# Side-chain swaps in an antibody against a DUF982 protein

The target is a DUF982 domain-containing protein from Mesorhizobium: MAPIWFVPPVFVKTETGVRHGCNNAKEALEQLKIWTRRGPRWHKAVTLCLSALEGDSIDPHIIRKAFEAAAKEANVYLSPE

The starting binder is an antibody Fv: VH: EVQLVESGGGVVQPGRSLRLSCAASGFTVGDDDMHWVRQAPGKGPEWVAVITSGEGNTHSADSVKGRFTISRDNSFNTLYLQMNSLGPEDTAVYYCARGVLFHYPGHSSMALSFWGQGTLVTVSS VL: QSVLTQPPSVSGAPGQRVTISCTGSSSNIIARRQIHWYQQLPGRAPKLLIFDDFARMSGVPDRFSGSKSGTSASLAITGLQTEDEAYYYCQSSVGSGLSVVFGGGTKVTVL

Folding the sequences together gives this model.
Amino acid sequence: MAPIWFVPPVFVKTETGVRHGCNNAKEALEQLKIWTRRGPRWHKAVTLCLSALEGDSIDPHIIRKAFEAAAKEANVYLSPE
Amino acid sequence: EVQLVESGGGVVQPGRSLRLSCAASGFTVGDDDMHWVRQAPGKGPEWVAVITSGEGNTHSADSVKGRFTISRDNSFNTLYLQMNSLGPEDTAVYYCARGVLFHYPGHSSMALSFWGQGTLVTVSS
Amino acid sequence: QSVLTQPPSVSGAPGQRVTISCTGSSSNIIARRQIHWYQQLPGRAPKLLIFDDFARMSGVPDRFSGSKSGTSASLAITGLQTEDEAYYYCQSSVGSGLSVVFGGGTKVTVL
Repeated sequence: MAPIWFVPPVFVKTETGVRHGCNNAKEALEQLKIWTRRGPRWHKAVTLCLSALEGDSIDPHIIRKAFEAAAKEANVYLSPE
Repeated sequence: EVQLVESGGGVVQPGRSLRLSCAASGFTVGDDDMHWVRQAPGKGPEWVAVITSGEGNTHSADSVKGRFTISRDNSFNTLYLQMNSLGPEDTAVYYCARGVLFHYPGHSSMALSFWGQGTLVTVSS
Repeated sequence: QSVLTQPPSVSGAPGQRVTISCTGSSSNIIARRQIHWYQQLPGRAPKLLIFDDFARMSGVPDRFSGSKSGTSASLAITGLQTEDEAYYYCQSSVGSGLSVVFGGGTKVTVL
């Protein structure tokens, strides 16, 4: 179960200011890897994404919520609208 | 399920060549930075080589540079290590591993998040 | 490039605390670079235990902890249990970050 789908996607601002939708743990990890602010929410989100990508069964809502919190911690979160 | 299965190890004479394979399943090998790491009997791990995600740029340890070549075949979802001019110092268990490259101001840091079970290469005369 | 030095062994009785040090021959490798820790159980491949100096992988008990001070990083195991008997390796990145270096490893023995 490599892809874990976020419903709805989590939107983040890229370093060029572009709106980017993250749909799964892999896409979330690719964003997390480049962020400069790495607090407790970042560590939790990375840990969950890695576990999911290693094949562990994890509720995608839990991962999505952790990633959203990490995005807010890093000040890159964009609301769906 | 995610798996990495190494194969192609065996006993070879000094000066010979050997090609190792790492069959990946549960993910696309080209999407990750993929590594070979070896571990001689009774020793710690020694990093051998990496092929980067996407473009597939390669880097290798000085101890194997010019002799070993990392490559991949995305059609078969397989990572390879071509090992030429083998010597006794190359005797080790060879692992493939998935890397995660974290970017920081002024540098990057690689963690090896998932490892195969390894294949034994023995170089003896 | 700098060598990561670990003690060859540490030991403790069940329930005790042990600490494994990881020291760089250059102050820059520990102070400026992240340290990752691996556990290698007998007959197994190494497994990522702690990344980014402090972050435990999923399934790793909170009795494992990483810390970093100056030119030294440490892995601590509290409440030592018999299943903790393994080799432990620290690891850092060098150059652009694509190349990695491992410590020589520390055997933890449970008495």

Numbering runs sequentially along each chain, and binder residues are labelled heavy or light. All structures and effects described here are model predictions, untested by experiment.

The site is mostly helical. Heavy V100, F102 and H103, in CDR-H3, gather around target K33, with heavy F102 also reaching target W42 and V46. CDR-L2 lies along target H43, T47 and L50, while CDR-H1 meets target K26. The starting binder serves as the current lead until a mutant surpasses it.

## Light M57→W

With light M57→W, predicted affinity falls sharply. This CDR-L2 methionine rests against target L50, and the mutant cannot be placed reliably. A rigid indole may be too bulky to replace the flexible chain.

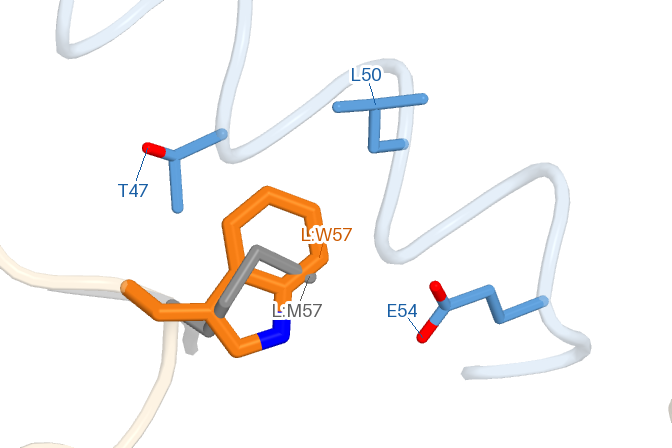
Light M57→W near target T47, L50 and E54, with the old side chain gray, the new one orange and target residues blue. In every panel, a dashed line is a polar contact in that particular model; the text counts only contacts that most of the models share.

## Light D52→P

Per the model, binding after light D52→P moves downward. The CDR-L2 aspartate hydrogen-bonds to target H43; proline cannot, and leans on target W42 instead. That loss probably contributes, although heavy D31 also loses its backbone hydrogen bond to target K26.

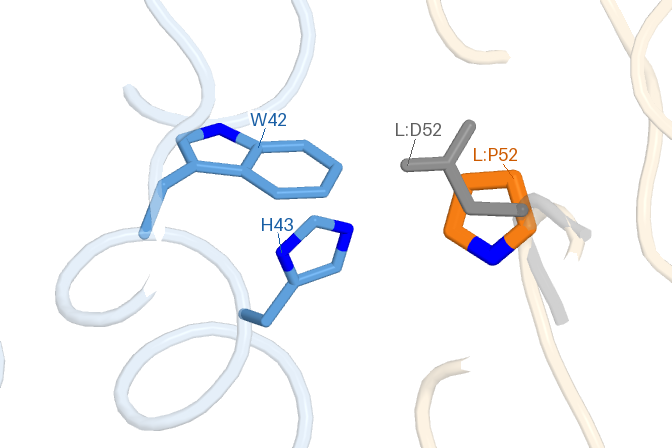
Light D52→P beside target W42 and H43.

## Heavy Y104→E

For the heavy Y104→E mutant, computed affinity holds steady. The CDR-H3 tyrosine lies against target R38 and hydrogen-bonds to it, whereas glutamate forms a salt bridge there. Heavy D31 loses its backbone bond to target K26. The changes seem to balance, and the swap is not kept.

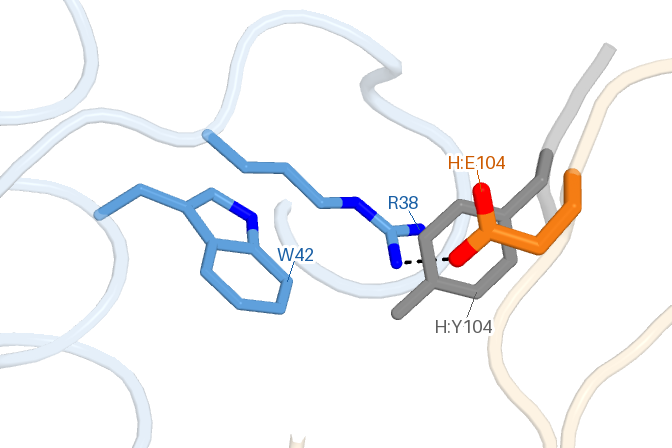
Heavy Y104→E beside target R38 and W42.

## Heavy F102→G

Against the current lead, heavy F102→G is predicted to bind more weakly. Glycine removes the ring that spans target K33, W42 and V46, and no dependable pose emerges, suggesting that this packing helps seat CDR-H3.

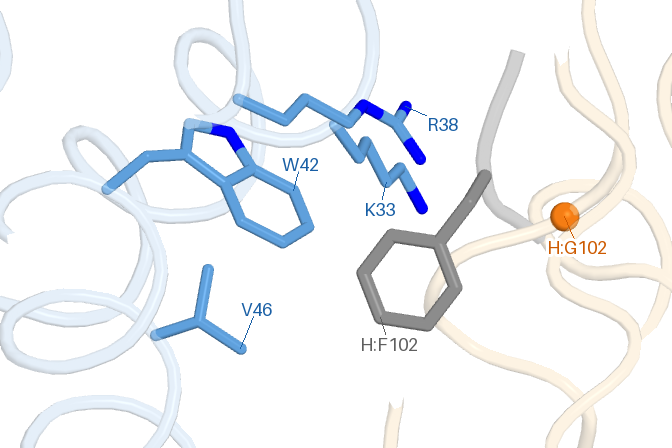
Heavy F102→G among target K33, R38, W42 and V46.

## Heavy Y104→D

Heavy Y104→D appears in the model to improve binding, and becomes the current lead. Aspartate gives up tyrosine's contacts with target R38 and only grazes target T36. Heavy D31 now touches target K26 without its backbone hydrogen bond. These contacts do not explain the gain.

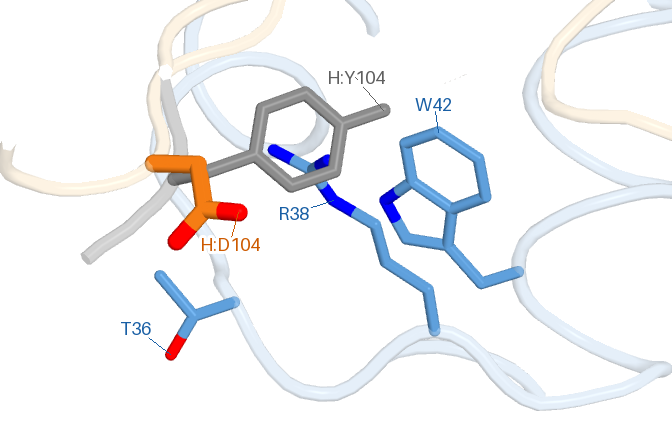
Heavy Y104→D near target T36, R38 and W42.

## Light S58→T

Carrying light S58→T, the binder improves in predicted binding, and the swap is kept. The CDR-L2 serine hydrogen-bonds to target S51. Threonine bonds to the backbone of target T47 while resting against S51, so its extra methyl plausibly adds packing without sacrificing a hydroxyl.

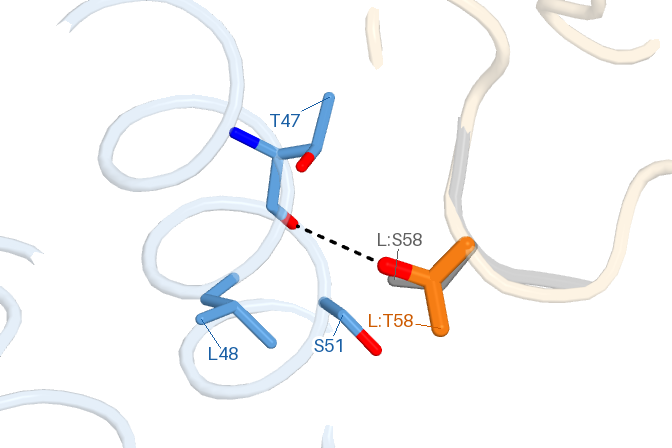
Light S58→T beside target T47, L48 and S51.

## Heavy F114→Y

With heavy F114→Y, modelled affinity falls. Either ring at this CDR-H3 position lies against target E54, so the contacts leave the cost of the hydroxyl unexplained.

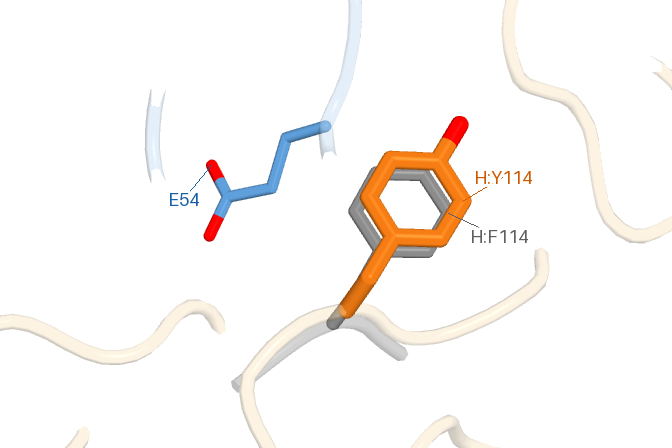
Heavy F114→Y beside target E54.

## Heavy V100→S

Per the model, binding after heavy V100→S moves steeply downward. In the current lead, valine nestles against target L29 and K33; with serine, the pose is uncertain. A small polar group probably cannot cover the leucine and the lysine's hydrocarbon stem.

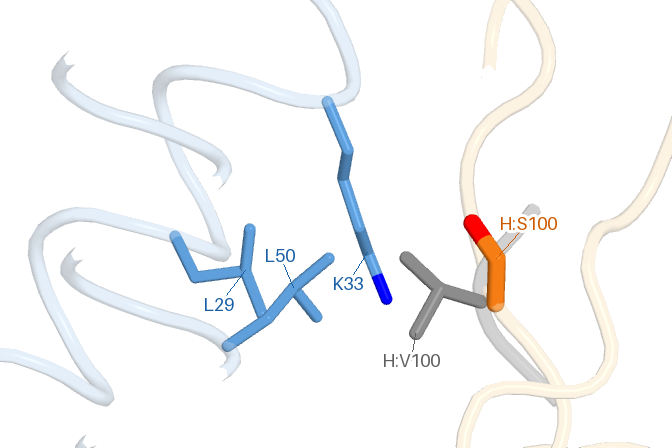
Heavy V100→S near target L29, K33 and L50, with the mutant laid onto the earlier pose.

## Light D52→R

For the light D52→R mutant, predicted affinity declines greatly. Arginine still touches and hydrogen-bonds to target H43, and reaches W42, but brings positive charge close to target R38. Heavy H103 also loses its backbone bond to target K33 and its contact with I34. Repulsion and a disturbed CDR-H3 may outweigh the gains, which include a salt bridge from heavy D104 to target R38.

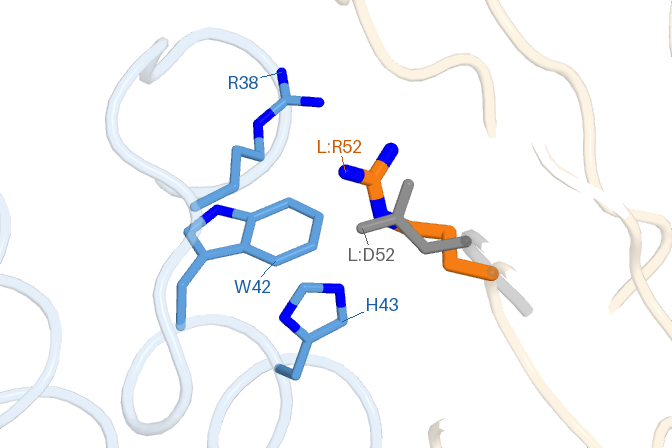
Light D52→R near target R38, W42 and H43.

## Heavy D32→E/G106→D/F114→Y

Against the current lead, heavy D32→E/G106→D/F114→Y is computed to be weaker. Heavy D32, in CDR-H1, has no stable contact in this lead, and glutamate makes a salt bridge to target K26. Heavy position 106 stays unengaged, and the ring at 114 still meets target E54. Since the tyrosine is unfavorable alone, it may account for the decline.

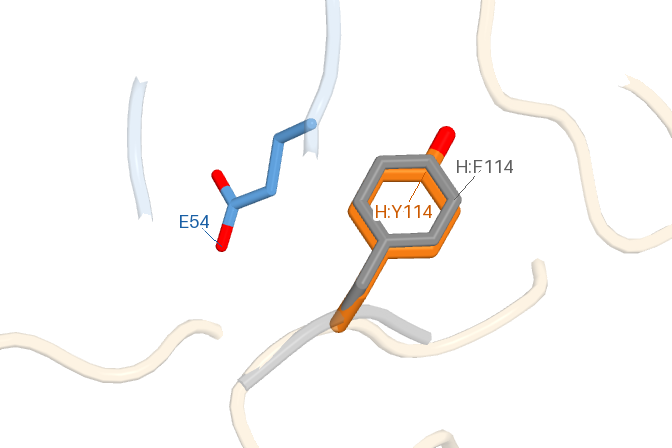
Heavy F114→Y, one of the three swaps, beside target E54.

## Heavy G30→R/S113→T/light F54→H

Heavy G30→R/S113→T/light F54→H appears to improve modelled binding, and all three swaps are carried forward. In CDR-H3, heavy S113 only brushes target L50 and E54, whereas threonine settles against L50. Light position 54 keeps touching target H43, heavy position 30 has no lasting contact either way, and light F51 leaves target T47. Better coverage of the leucine is a plausible cause, but no swap is isolated.

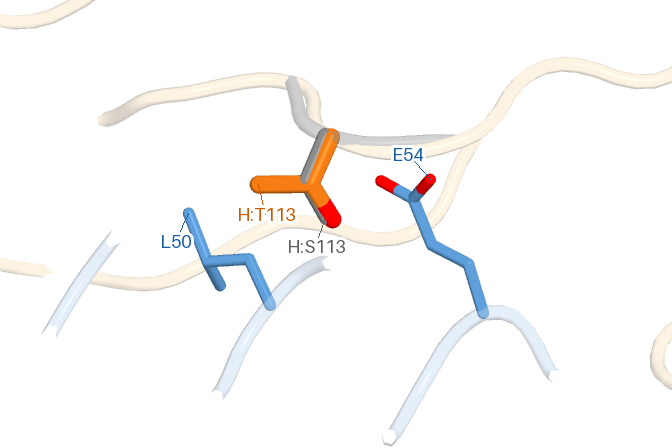
Heavy S113→T near target L50 and E54.

## Heavy R98→H/T113→V/light F51→L

Carrying heavy R98→H/T113→V/light F51→L, the binder is impaired in predicted binding. At the base of CDR-H3, histidine loses arginine's hydrogen bond to the backbone of target L53, although heavy V2 gains one. Valine preserves threonine's contact with target L50. The framework ring of light F51 covers target W42, H43 and V46, while leucine merely skims V46 and T47. Either loss could matter.

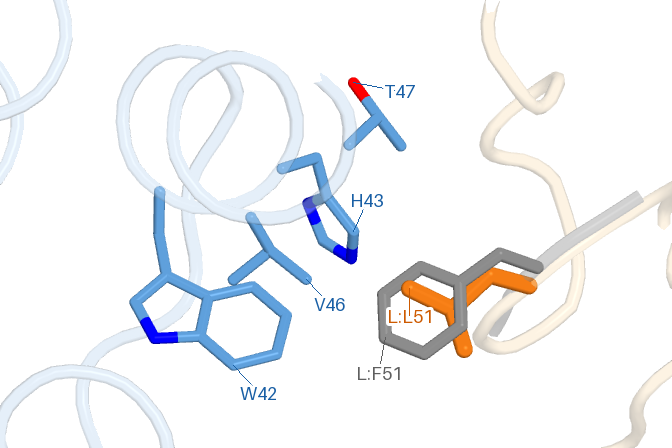
Light F51→L near target W42, H43, V46 and T47.

## Heavy F114→R

With heavy F114→R, expected affinity falls. Arginine keeps the contact with target E54 and adds a salt bridge to it, as does heavy R98. The bridge to target K26 passes from heavy D32 to D31. The added ion pairs may not repay the cost of drawing charges out of water.

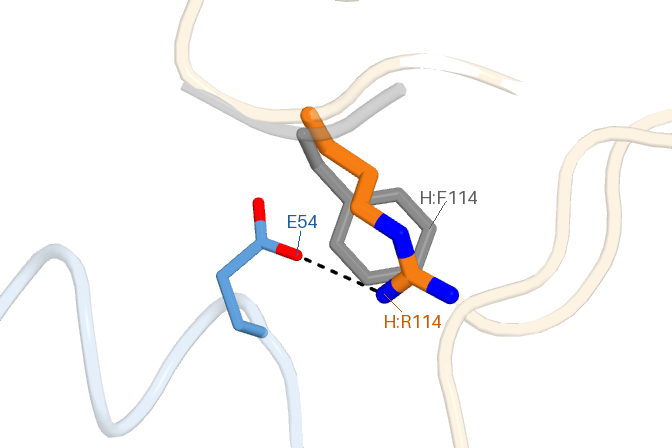
Heavy F114→R beside target E54.

## Heavy H103→Y/A111→F/light T58→S

Per the model, binding after heavy H103→Y/A111→F/light T58→S moves far downward. Tyrosine retains histidine's backbone bonds to target K33 and R38 but no longer packs against K33. Heavy position 111, in CDR-H3, newly reaches target L50, while light F51 loses target W42 and H43. Light T58→S undoes an earlier gain, though both residues here only graze target T47 and S51. The blame cannot be apportioned.

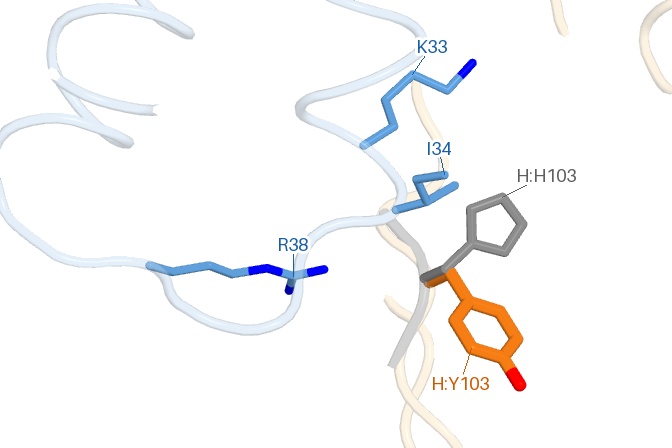
Heavy H103→Y near target K33, I34 and R38.

## Light M57→N

For the light M57→N mutant, computed affinity declines steeply. Asparagine abandons target L50 and scarcely reaches T47, and light F51 shifts from target W42 and H43 toward T47. Together with the tryptophan result, this suggests a need for a slender, nonpolar chain.

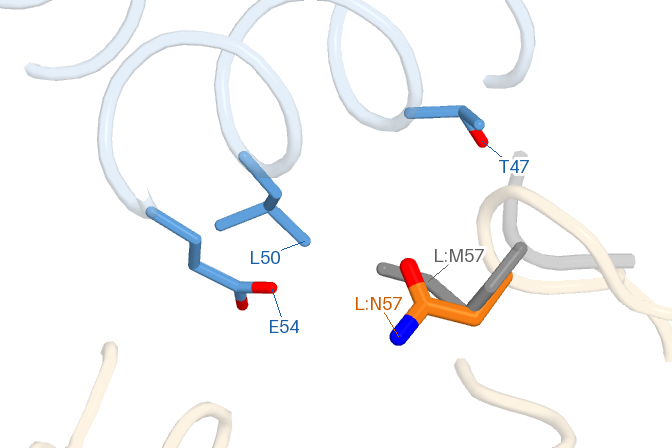
Light M57→N near target T47, L50 and E54.

## Heavy D31→E/F102→Y/H103→Q

Against the current lead, heavy D31→E/F102→Y/H103→Q is predicted to be much weaker. Glutamate touches target K26 without the former backbone bond, and tyrosine trades target V46 for R38. Glutamine keeps the backbone bond to target K33 but loses the one to R38. Any of these could contribute, and a new salt bridge from heavy D104 to target R38 does not compensate.

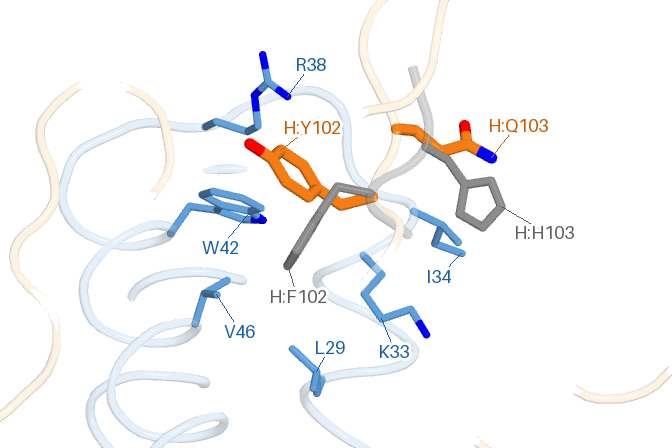
Heavy F102→Y/H103→Q among target L29, K33, I34, R38, W42 and V46.

## Heavy F102→L

Heavy F102→L appears in the model to impair binding severely. Leucine still meets target K33 and W42 but misses V46, and heavy D31 loses its backbone bond to target K26. Hydrophobicity alone seems insufficient without the ring's reach and shape.

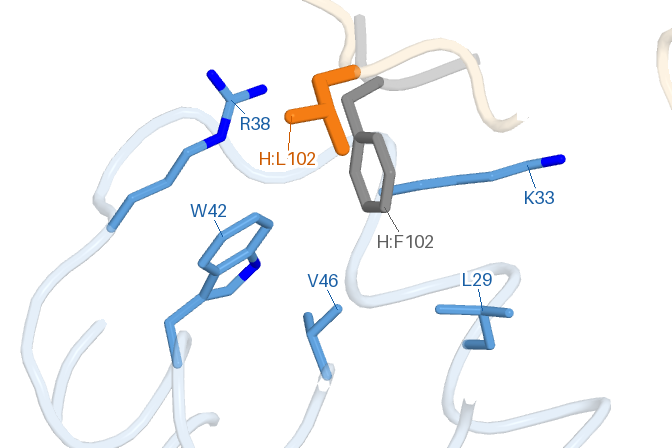
Heavy F102→L among target L29, K33, R38, W42 and V46.

## Heavy F102→Q

Carrying heavy F102→Q, the binder is greatly weakened in predicted binding. It adopts a different pose, with glutamine touching target P40 and hydrogen-bonding to its backbone. A polar amide presumably cannot replace the ring against target K33, W42 and V46.

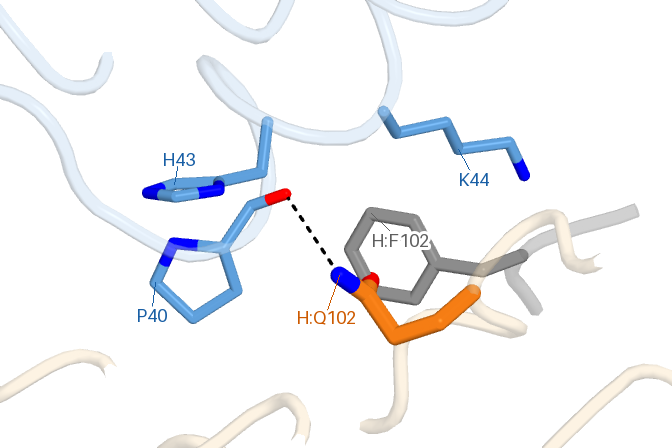
Heavy F102→Q near target P40, H43 and K44, with the old binder laid onto the new pose.

## The resulting design

The best design carries heavy G30→R/Y104→D/S113→T and light F54→H/S58→T. It has a confidently modelled interface and is predicted to bind far better than the starting Fv.

Its sequence is: VH: EVQLVESGGGVVQPGRSLRLSCAASGFTVRDDDMHWVRQAPGKGPEWVAVITSGEGNTHSADSVKGRFTISRDNSFNTLYLQMNSLGPEDTAVYYCARGVLFHDPGHSSMALTFWGQGTLVTVSS VL: QSVLTQPPSVSGAPGQRVTISCTGSSSNIIARRQIHWYQQLPGRAPKLLIFDDHARMTGVPDRFSGSKSGTSASLAITGLQTEDEAYYYCQSSVGSGLSVVFGGGTKVTVL

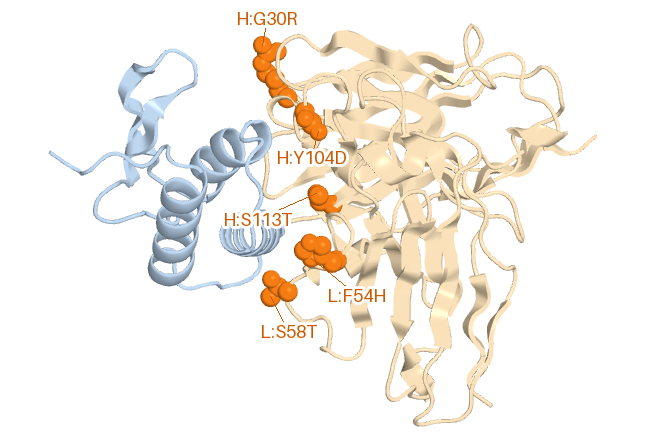
The final complex, with the target pale blue, the binder pale orange and side chains that differ from the start as orange spheres.

## What this target wants

The predictions favor closely fitted nonpolar packing: phenylalanine at heavy 102 across target K33, W42 and V46, valine at heavy 100 beside target K33, and methionine at light 57 on target L50. Phenylalanine is also preferred at heavy 114, even next to the acidic target E54. Light F51 and heavy T113 appear to extend the packing, though they were varied only in combinations.

Around this core, the favored design keeps hydrogen bonds from light D52 to target H43, from the heavy H103 backbone to target K33 and R38, and from heavy R98 to target L53. Aspartate at heavy 104 and threonine at light 58 help predicted binding despite making little contact in the final complex.

The predictions argue against shrinking the core side chains or making them polar, against a bulky ring at light 57, and against positive charge at light 52, near target R38. An added salt bridge is, by itself, a poor guide to a better modelled binder.